The target is a DUF4890 domain-containing protein from Bacteroidota.

Target sequence: MKNTIILALFILFTAAIPAKAQNKKLNAEQKTELKQRFEDYRARLNLNPIQATEVRAIDSAYLMGLAELKKSSSGKFAKLKKFKGISADRDKKMKGVLNDTQYKQYLEFKEEMKQELKEMNQKQ

Starting binder sequence: DDDDDDDIEEIIEYLKELLKDAIEEVEELMEEEKELKRSGASDEALAEVEAQLADAKMIIKELKFELAEAAA

The two are predicted to dock like this:
């Protein structure tokens, strides 16, 4: 079993990423809390199978966009600006797949996690 | 051996590089804001720098979220 629940949100590189991709700065307790938060979010979002397939495609396109950005020879500021556009494009595509309630939950979860990560970073 | 994490590892390292760059951009904008205040710059110039600073801080938060998502 490859943690399909968690891996569906991390999209496409699920089984290939053991300890190194898990960011060694996080201790085991913090990783467990992070996984629980993403699992709770996925349950609240409650995607149907068609939406889940479309979300995986959106996340695949997002990762391809990051890979293209990495290959570019753009300068530091230009890369940040392009990253902002790639991230905004992901949100726009999600809006097209999710209903209004789901899209609000998607945005709220992102904001909630940004605050939680700030607090985790301070308590290390 | 590497255990097939080459593509994800490369993306994670790139996100960390972008995060470093975004943090440097915030520091540069904060210094610019201080210099504009010291030199008596117009309200419009200060508002532009503050808008750029808010934007860069938003990018930092997004990058931290993406790194956490990759770790979970």

All structures and binding effects described here are computational predictions that only experiments could confirm.

## Variant 1

Q: In the binder's first helix, Glu9 grazes target Lys20 and Glu28 forms a salt bridge with target Lys76. In its second, Ile59 rests against target Leu80, Phe83 and Lys84. What happens with Glu9 to Phe, Glu28 to Gly and Ile59 to Asn?

A: The combination is predicted to be severely damaging, and the starting design remains the current lead. No reliable binding arrangement emerges. Glycine cannot form a salt bridge and polar asparagine suits a greasy patch poorly, but this variant cannot separate the mutations' effects.

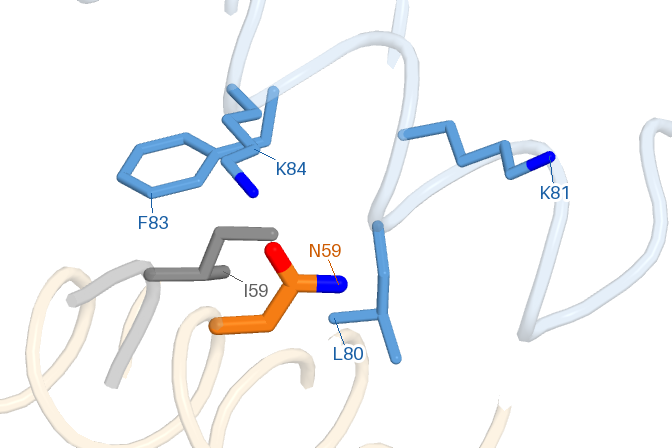
Ile59 to Asn near target Leu80, Phe83 and Lys84, with the old side chain gray, the new one orange and target residues blue. In every panel, a dashed line is a polar contact in that particular model; the text follows the consensus of the predictions, so the two can differ.

## Variant 2

Q: Ala72, at the binder's C-terminus, touches target Leu34 and Phe38. How does Ala72 to Trp fare?

A: It underperforms badly in silico and is dropped. The binder has no convincing placement, perhaps because the bulky indole ring needs more room than this hydrophobic spot offers.

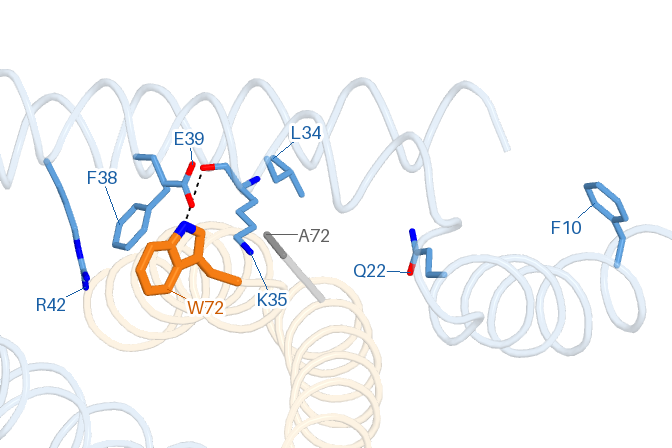
Ala72 to Trp beside target Leu34, Lys35 and Phe38.

## Variant 3

Q: Asp4, in the binder's acidic N-terminal tail, makes no lasting contact with the target. Does Asp4 to Asn matter?

A: It is predicted to be tolerated, with no real gain, so the current lead stands. The binder shifts, but asparagine also finds no steady partner, suggesting that this charge contributes little.

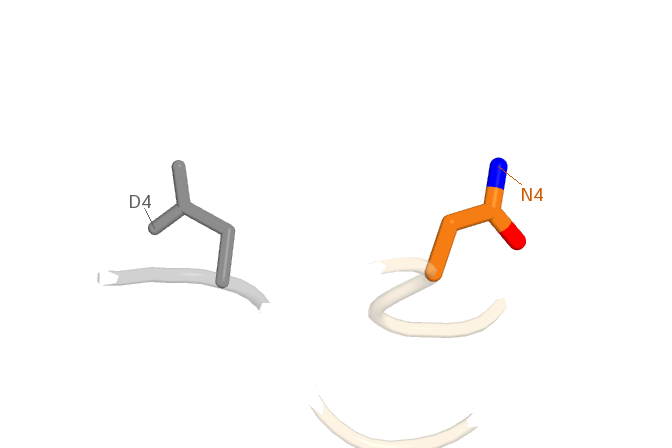
Asp4 to Asn, with the old binder overlaid on the new pose and no target residue close enough to draw.

## Variant 4

Q: On the binder, Ala22 touches target Leu80 and Glu28 pairs with target Lys76. Glu62, in helix 2, lies against target Phe83, hydrogen-bonds to Ser87 and forms salt bridges with Lys110 and Lys114. What follows from Ala22 to Trp, Glu28 to Asp and Glu62 to Leu?

A: The modelled interaction gets much weaker, and none is kept. With no dependable complex to inspect, crowding by tryptophan and the loss of Glu62's polar bonds are both plausible causes.

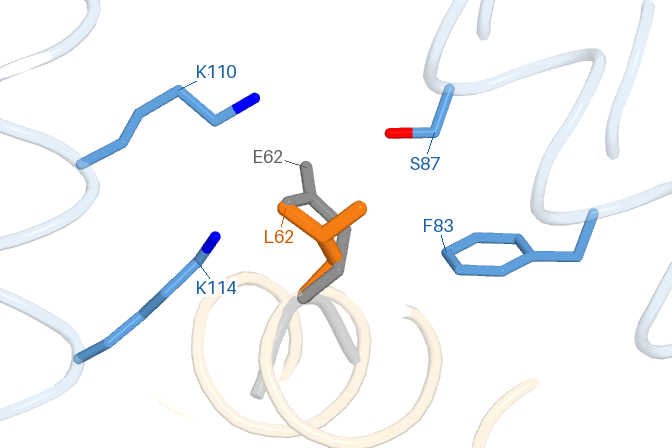
Glu62 to Leu, overlaid on the earlier pose, among target Phe83, Ser87, Lys110 and Lys114.

## Variant 5

Q: Binder Glu9 only brushes target Lys20. What does Glu9 to Phe do by itself?

A: Even alone it is predicted to be highly damaging, and it is discarded. No trustworthy docking is found, which so faint an original contact does not explain. This mutation could account for variant 1's result, leaving the other two mutations there unjudged.

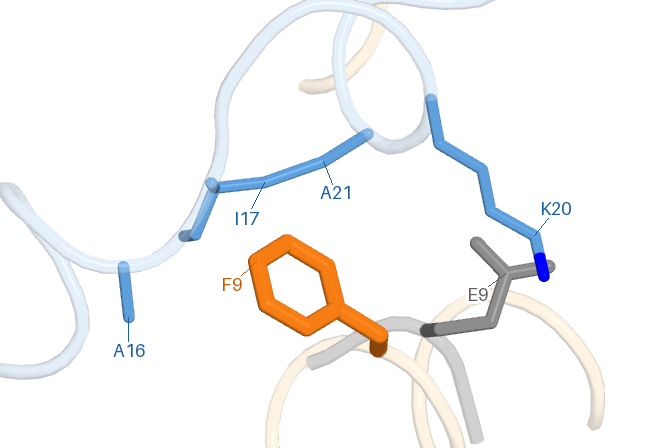
Glu9 to Phe, overlaid on the earlier pose, near target Ile17, Lys20 and Ala21.

## Variant 6

Q: Glu66, in binder helix 2, leans on target Tyr62, hydrogen-bonds to it and forms a salt bridge with target Arg90. What is the effect of Glu66 to Tyr?

A: This variant underperforms in silico, so Glu66 stays. The binder's position becomes uncertain. Tyrosine can still make hydrogen bonds, but it is bulkier and lacks the negative charge that probably suits the target's arginine.

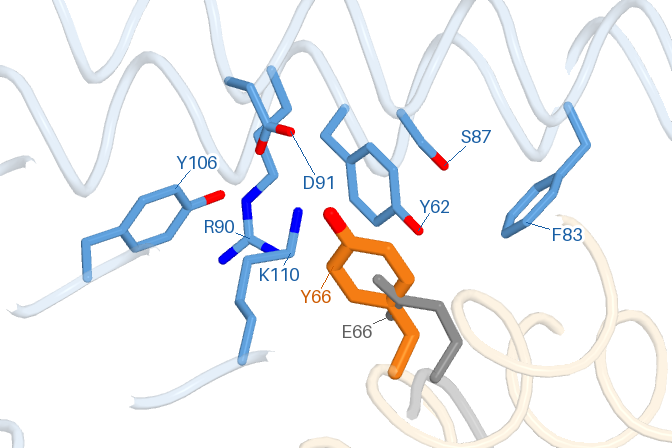
Glu66 to Tyr near target Tyr62, Phe83 and Arg90.

## Variant 7

Q: In binder helix 1, Ile8 and Ile12 have no steady target partners, while Tyr14 lies against target Leu69 and Lys70. How do Ile8 to Gln, Ile12 to Val and Tyr14 to Asn fare together?

A: The modelled interaction is about unchanged, and the current lead stays. Gln8 grazes target Asn3, Val12 stays free, and Asn14 retains only target Lys70. As the binder shifts, its Ala72 loses target Leu34, but its Leu18 picks up target Leu69, possibly compensating for the missing ring.

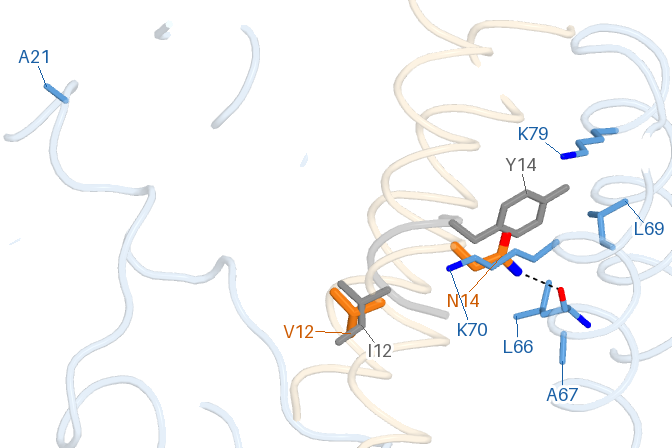
Tyr14 to Asn and Ile12 to Val, with target Leu66, Leu69, Lys70 and Lys79.

## Variant 8

Q: Binder Ala72 offers just a methyl group to target Leu34 and Phe38. What about Ala72 to Val?

A: The mutation is predicted to be advantageous, and this variant becomes the current lead. The binder shifts, with valine keeping both contacts and adding target Lys35. Given the tryptophan result, the site seems to welcome only a modest increase in hydrophobic bulk.

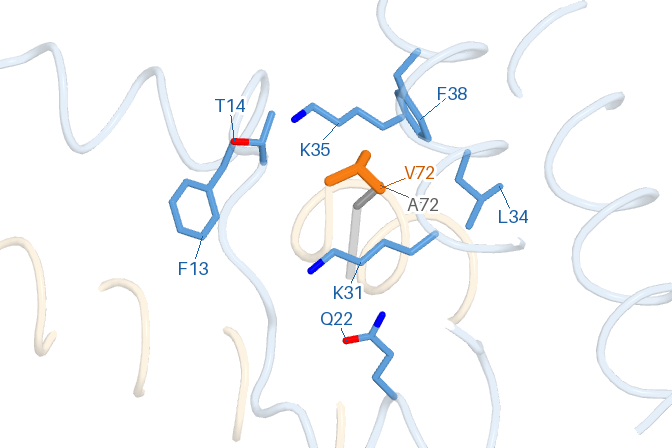
Ala72 to Val beside target Leu34, Lys35 and Phe38.

## Variant 9

Q: Along binder helix 1, Lys16 skims target Pro18 and Ala21, Leu19 has no regular target contact, and Glu24 pairs with target Lys76. What comes of Lys16 to Met, Leu19 to Phe and Glu24 to Lys?

A: The set falls far behind the current lead in silico and is abandoned. The binder docks differently, with Met16 and Lys24 lacking stable partners and Phe19 just reaching target Leu80. Repulsion between the new lysine and target Lys76 may contribute, though it is not tested alone.

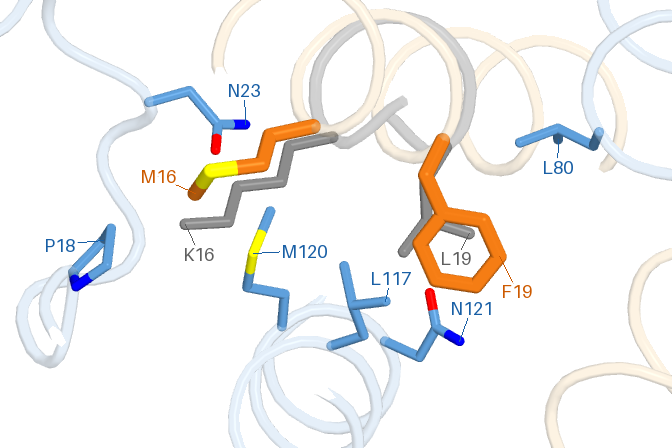
Lys16 to Met and Leu19 to Phe, with the old binder overlaid on the new pose, and target Pro18, Leu80 and Leu117.

## Variant 10

Q: Binder Leu15 lightly touches target Leu66 and Phe83, and binder Ile59 covers target Leu80, Phe83 and Lys84. Glu69, late in helix 2, meets target Phe38 and pairs with Arg90. How does the binder respond to Leu15 to Ile, Ile59 to Ala and Glu69 to Gln?

A: Its modelled interaction gets far weaker, so all three are left behind. No credible complex forms. Alanine offers less hydrophobic surface and neutral glutamine cannot make a salt bridge, so either or both may be responsible.

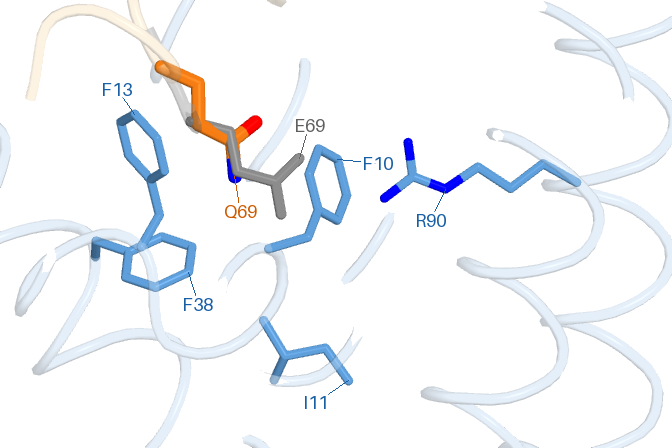
Glu69 to Gln near target Phe38 and Arg90.

## Variant 11

Q: Leu67, in binder helix 2, has no consistent contact with the target. Does Leu67 to Phe make a difference?

A: It is predicted to be very damaging and is not retained. The binder no longer docks convincingly. Target contacts give no explanation, although the ring might disturb how the binder's own helices fit together.

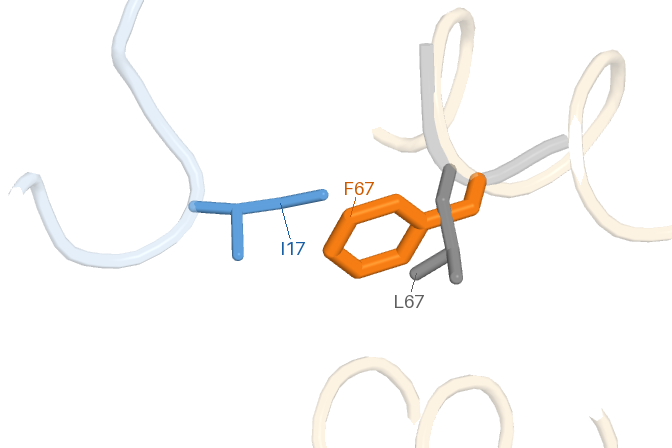
Leu67 to Phe, overlaid on the earlier pose, near target Ile17.

## Variant 12

Q: Lys61, in binder helix 2, lies along target Lys114 and close to the positive charge of target Lys118. What does Lys61 to Asp bring?

A: The modelled interaction gets stronger, and Asp61 joins Val72 in the current lead. Aspartate keeps the contact with target Lys114 and forms a salt bridge with Lys118. Turning a repulsion into an attraction is the likely reason.

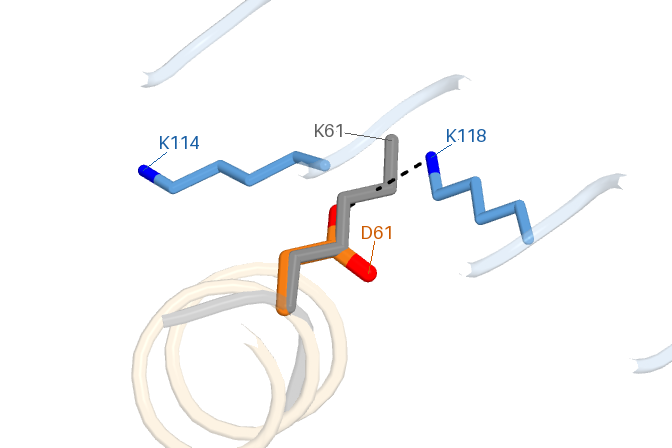
Lys61 to Asp beside target Lys114 and Lys118.

## Variant 13

Q: Binder Ile11 sits against target Leu63 and Leu66, binder Glu24 pairs with target Lys76, and the binder's own Leu63 touches target Phe83. What results from Ile11 to Arg, Glu24 to Asp and Leu63 to Met?

A: The variant underperforms by a wide margin in silico and is set aside. Asp24 and Met63 keep the old partners, but Arg11 loses target Leu66. In the shifted complex, binder Tyr14 gains target Ala67 and binder Glu17 pairs with target Lys70, while binder Leu18 leaves target Leu80 and Phe83. That lost hydrophobic packing may outweigh the gains, though no single mutation can be blamed.

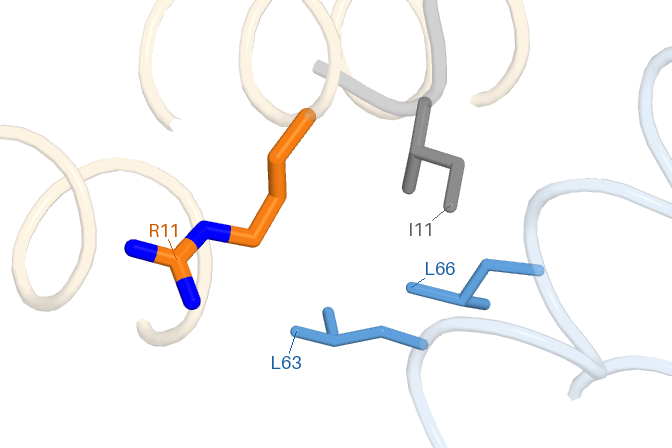
Ile11 to Arg beside target Leu63 and Leu66.

## Variant 14

Q: Binder Leu18 nestles against target Leu80 and Phe83, and binder Asp55 pairs with target Lys84. Phe65, in helix 2, is surrounded by target Phe38, Phe109, Lys110, Met113 and Lys114. Where do Leu18 to Phe, Asp55 to Tyr and Phe65 to Glu leave the design?

A: The predicted damage is severe, and the current lead is unchanged. No well-defined complex remains. Placing a charge in Phe65's largely hydrophobic pocket is a likely cause, but crowding at binder position 18 or the lost salt bridge could also matter.

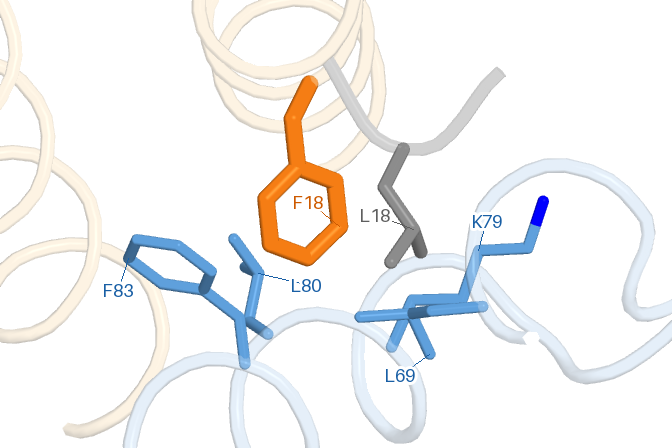
Leu18 to Phe among target Leu69, Lys79, Leu80 and Phe83.

## Variant 15

Q: Asp3, in the binder's tail, has no fixed partner. Binder Tyr14 contacts target Leu69 and Lys70, and Ala68, in helix 2, touches target Leu117. How do Asp3 to Phe, Tyr14 to Phe and Ala68 to Val perform?

A: Together they outperform the current lead in silico and are carried forward. Phe3 settles on target Leu63 and Met64, Phe14 adds target Lys79, and Val68 adds target Leu34 and Phe38. Binder Leu15 and Leu18 also gain target Phe83 and Lys79, respectively. Broader nonpolar contact probably helps, though the credit cannot be divided.

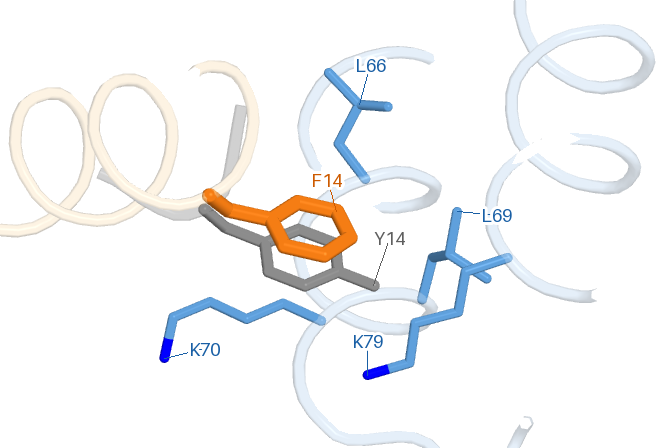
Tyr14 to Phe among target Leu66, Leu69, Lys70 and Lys79.

## Variant 16

Q: Binder Phe3 covers target Leu63 and Met64. Binder Glu62 reaches target Phe83, Ser87, Lys110 and Lys114, and binder Phe65 fills the pocket by target Phe38, Phe109 and Met113. What happens with Phe3 to Arg, Glu62 to Asp and Phe65 to Trp?

A: The modelled interaction gets weaker, and the mutations are not adopted. Trp65 keeps the pocket contacts, but Arg3 disengages and the shorter Asp62 loses target Ser87 and Lys110. Binder Asp61 also stops resting on target Lys114. These losses point more toward positions 3 and 62, without clearing the tryptophan.

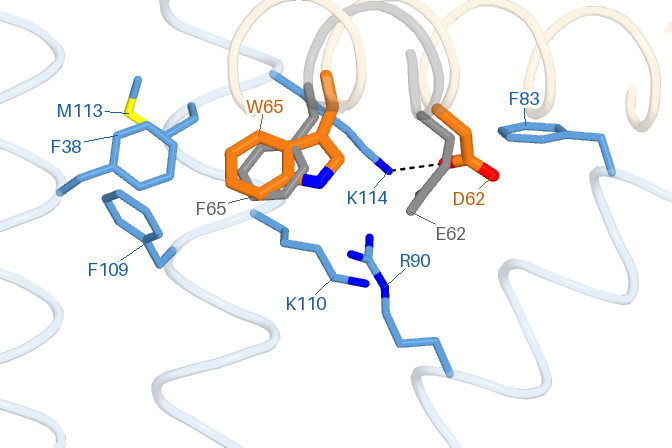
Phe65 to Trp and Glu62 to Asp among target Phe38, Phe83, Phe109, Lys110, Met113 and Lys114.

## Variant 17

Q: Binder Phe14 lies against target Leu69, Lys70 and Lys79. What does Phe14 to Ala do?

A: It is predicted to be strongly damaging, so Phe14 stays. Alanine retains only target Lys70, and binder Leu15 loses target Phe83, although binder Glu28 gains a salt bridge to target Lys76. The ring's packing appears important in this design. Asparagine may have been tolerated in variant 7 because binder Leu18 took over target Leu69, which is not seen here.

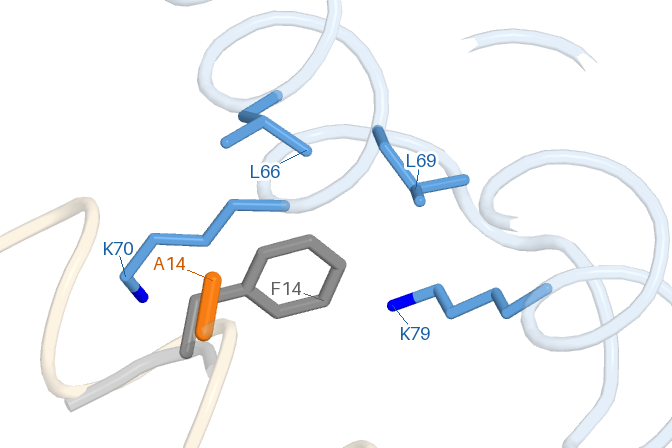
Phe14 to Ala among target Leu66, Leu69, Lys70 and Lys79.

## Variant 18

Q: In binder helix 1, Asp21 touches target Lys76 and Ile23 has no steady target partner. In helix 2, Lys64 grazes target Leu117 and Asn121. What is the effect of Asp21 to Ser, Ile23 to His and Lys64 to Arg?

A: The set is predicted to be advantageous and becomes the current lead. Ser21 adds target Leu80, Arg64 lies more fully against target Leu117 and Asn121, and His23 stays unengaged. Binder Glu24 and Glu28 gain target Phe77 and binder Glu25 gains target Leu80, while binder Leu15 loses target Phe83. Small serine may let helix 1 sit closer and arginine offers a broader surface, but neither is tested alone.

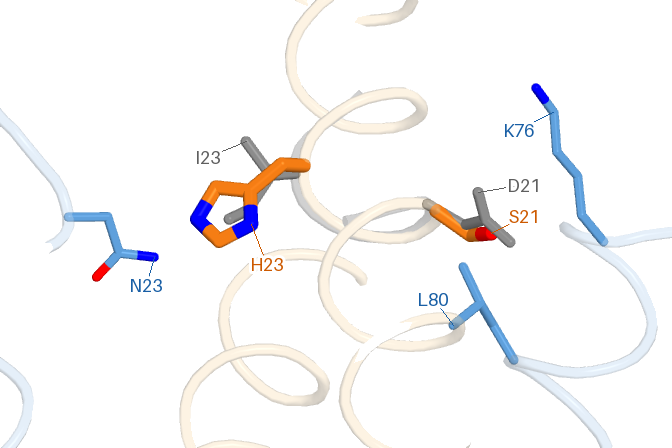
Asp21 to Ser and Ile23 to His, with target Asn23, Lys76 and Leu80.

## The resulting design

Variant 18 is the best design overall, far outperforming the start in silico with a confidently predicted interface. It carries Phe3, Phe14, Ser21, His23, Asp61, Arg64, Val68 and Val72.

Final binder sequence: DDFDDDDIEEIIEFLKELLKSAHEEVEELMEEEKELKRSGASDEALAEVEAQLADAKMIIDELRFELVEAAV

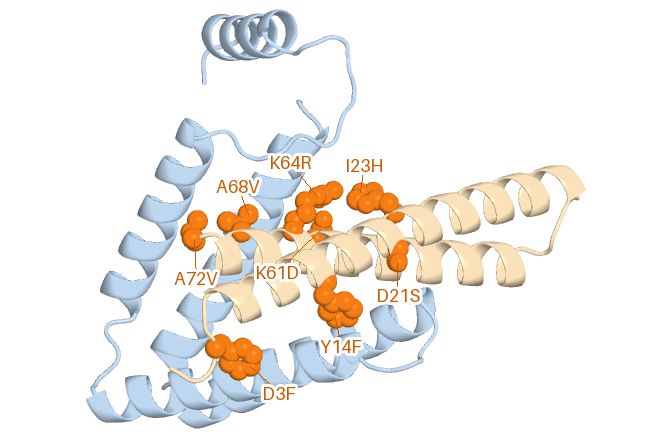
The whole final complex, with the target pale blue, the binder pale orange and side chains that differ from the start as orange spheres.

## What this target wants

The predictions favor hydrophobic side chains sized to fit. Binder Leu18, Ala22, Ile59 and Leu63 cover the patch at target Leu80 and Phe83, and an aromatic ring at binder position 14 meets target Leu69 and Lys79. Binder Phe65 occupies the pocket of target Phe38, Phe109 and Met113, with valines at binder positions 68 and 72 near target Phe38. Binder Phe3 and Ile11 extend the coverage along target Leu63 to Ala67. Support for many of these comes from contacts and grouped mutations only.

Around these patches, the models favor acids facing the target's positive charges: binder Asp61 toward Lys118, Glu62 toward Lys110 and Lys114, Glu66 and Glu69 toward Arg90, Glu24 toward Lys76, and Glu25 and Asp55 toward Lys81 and Lys84. Glutamate's length appears useful at binder position 62.

The predictions argue against lysines facing target lysines, charges in the hydrophobic patches, alanine at binder position 14, tyrosine at 66 and tryptophan at 72. They also disfavor phenylalanine at binder positions 9 and 67, even though the original residues there have little or no contact with the target.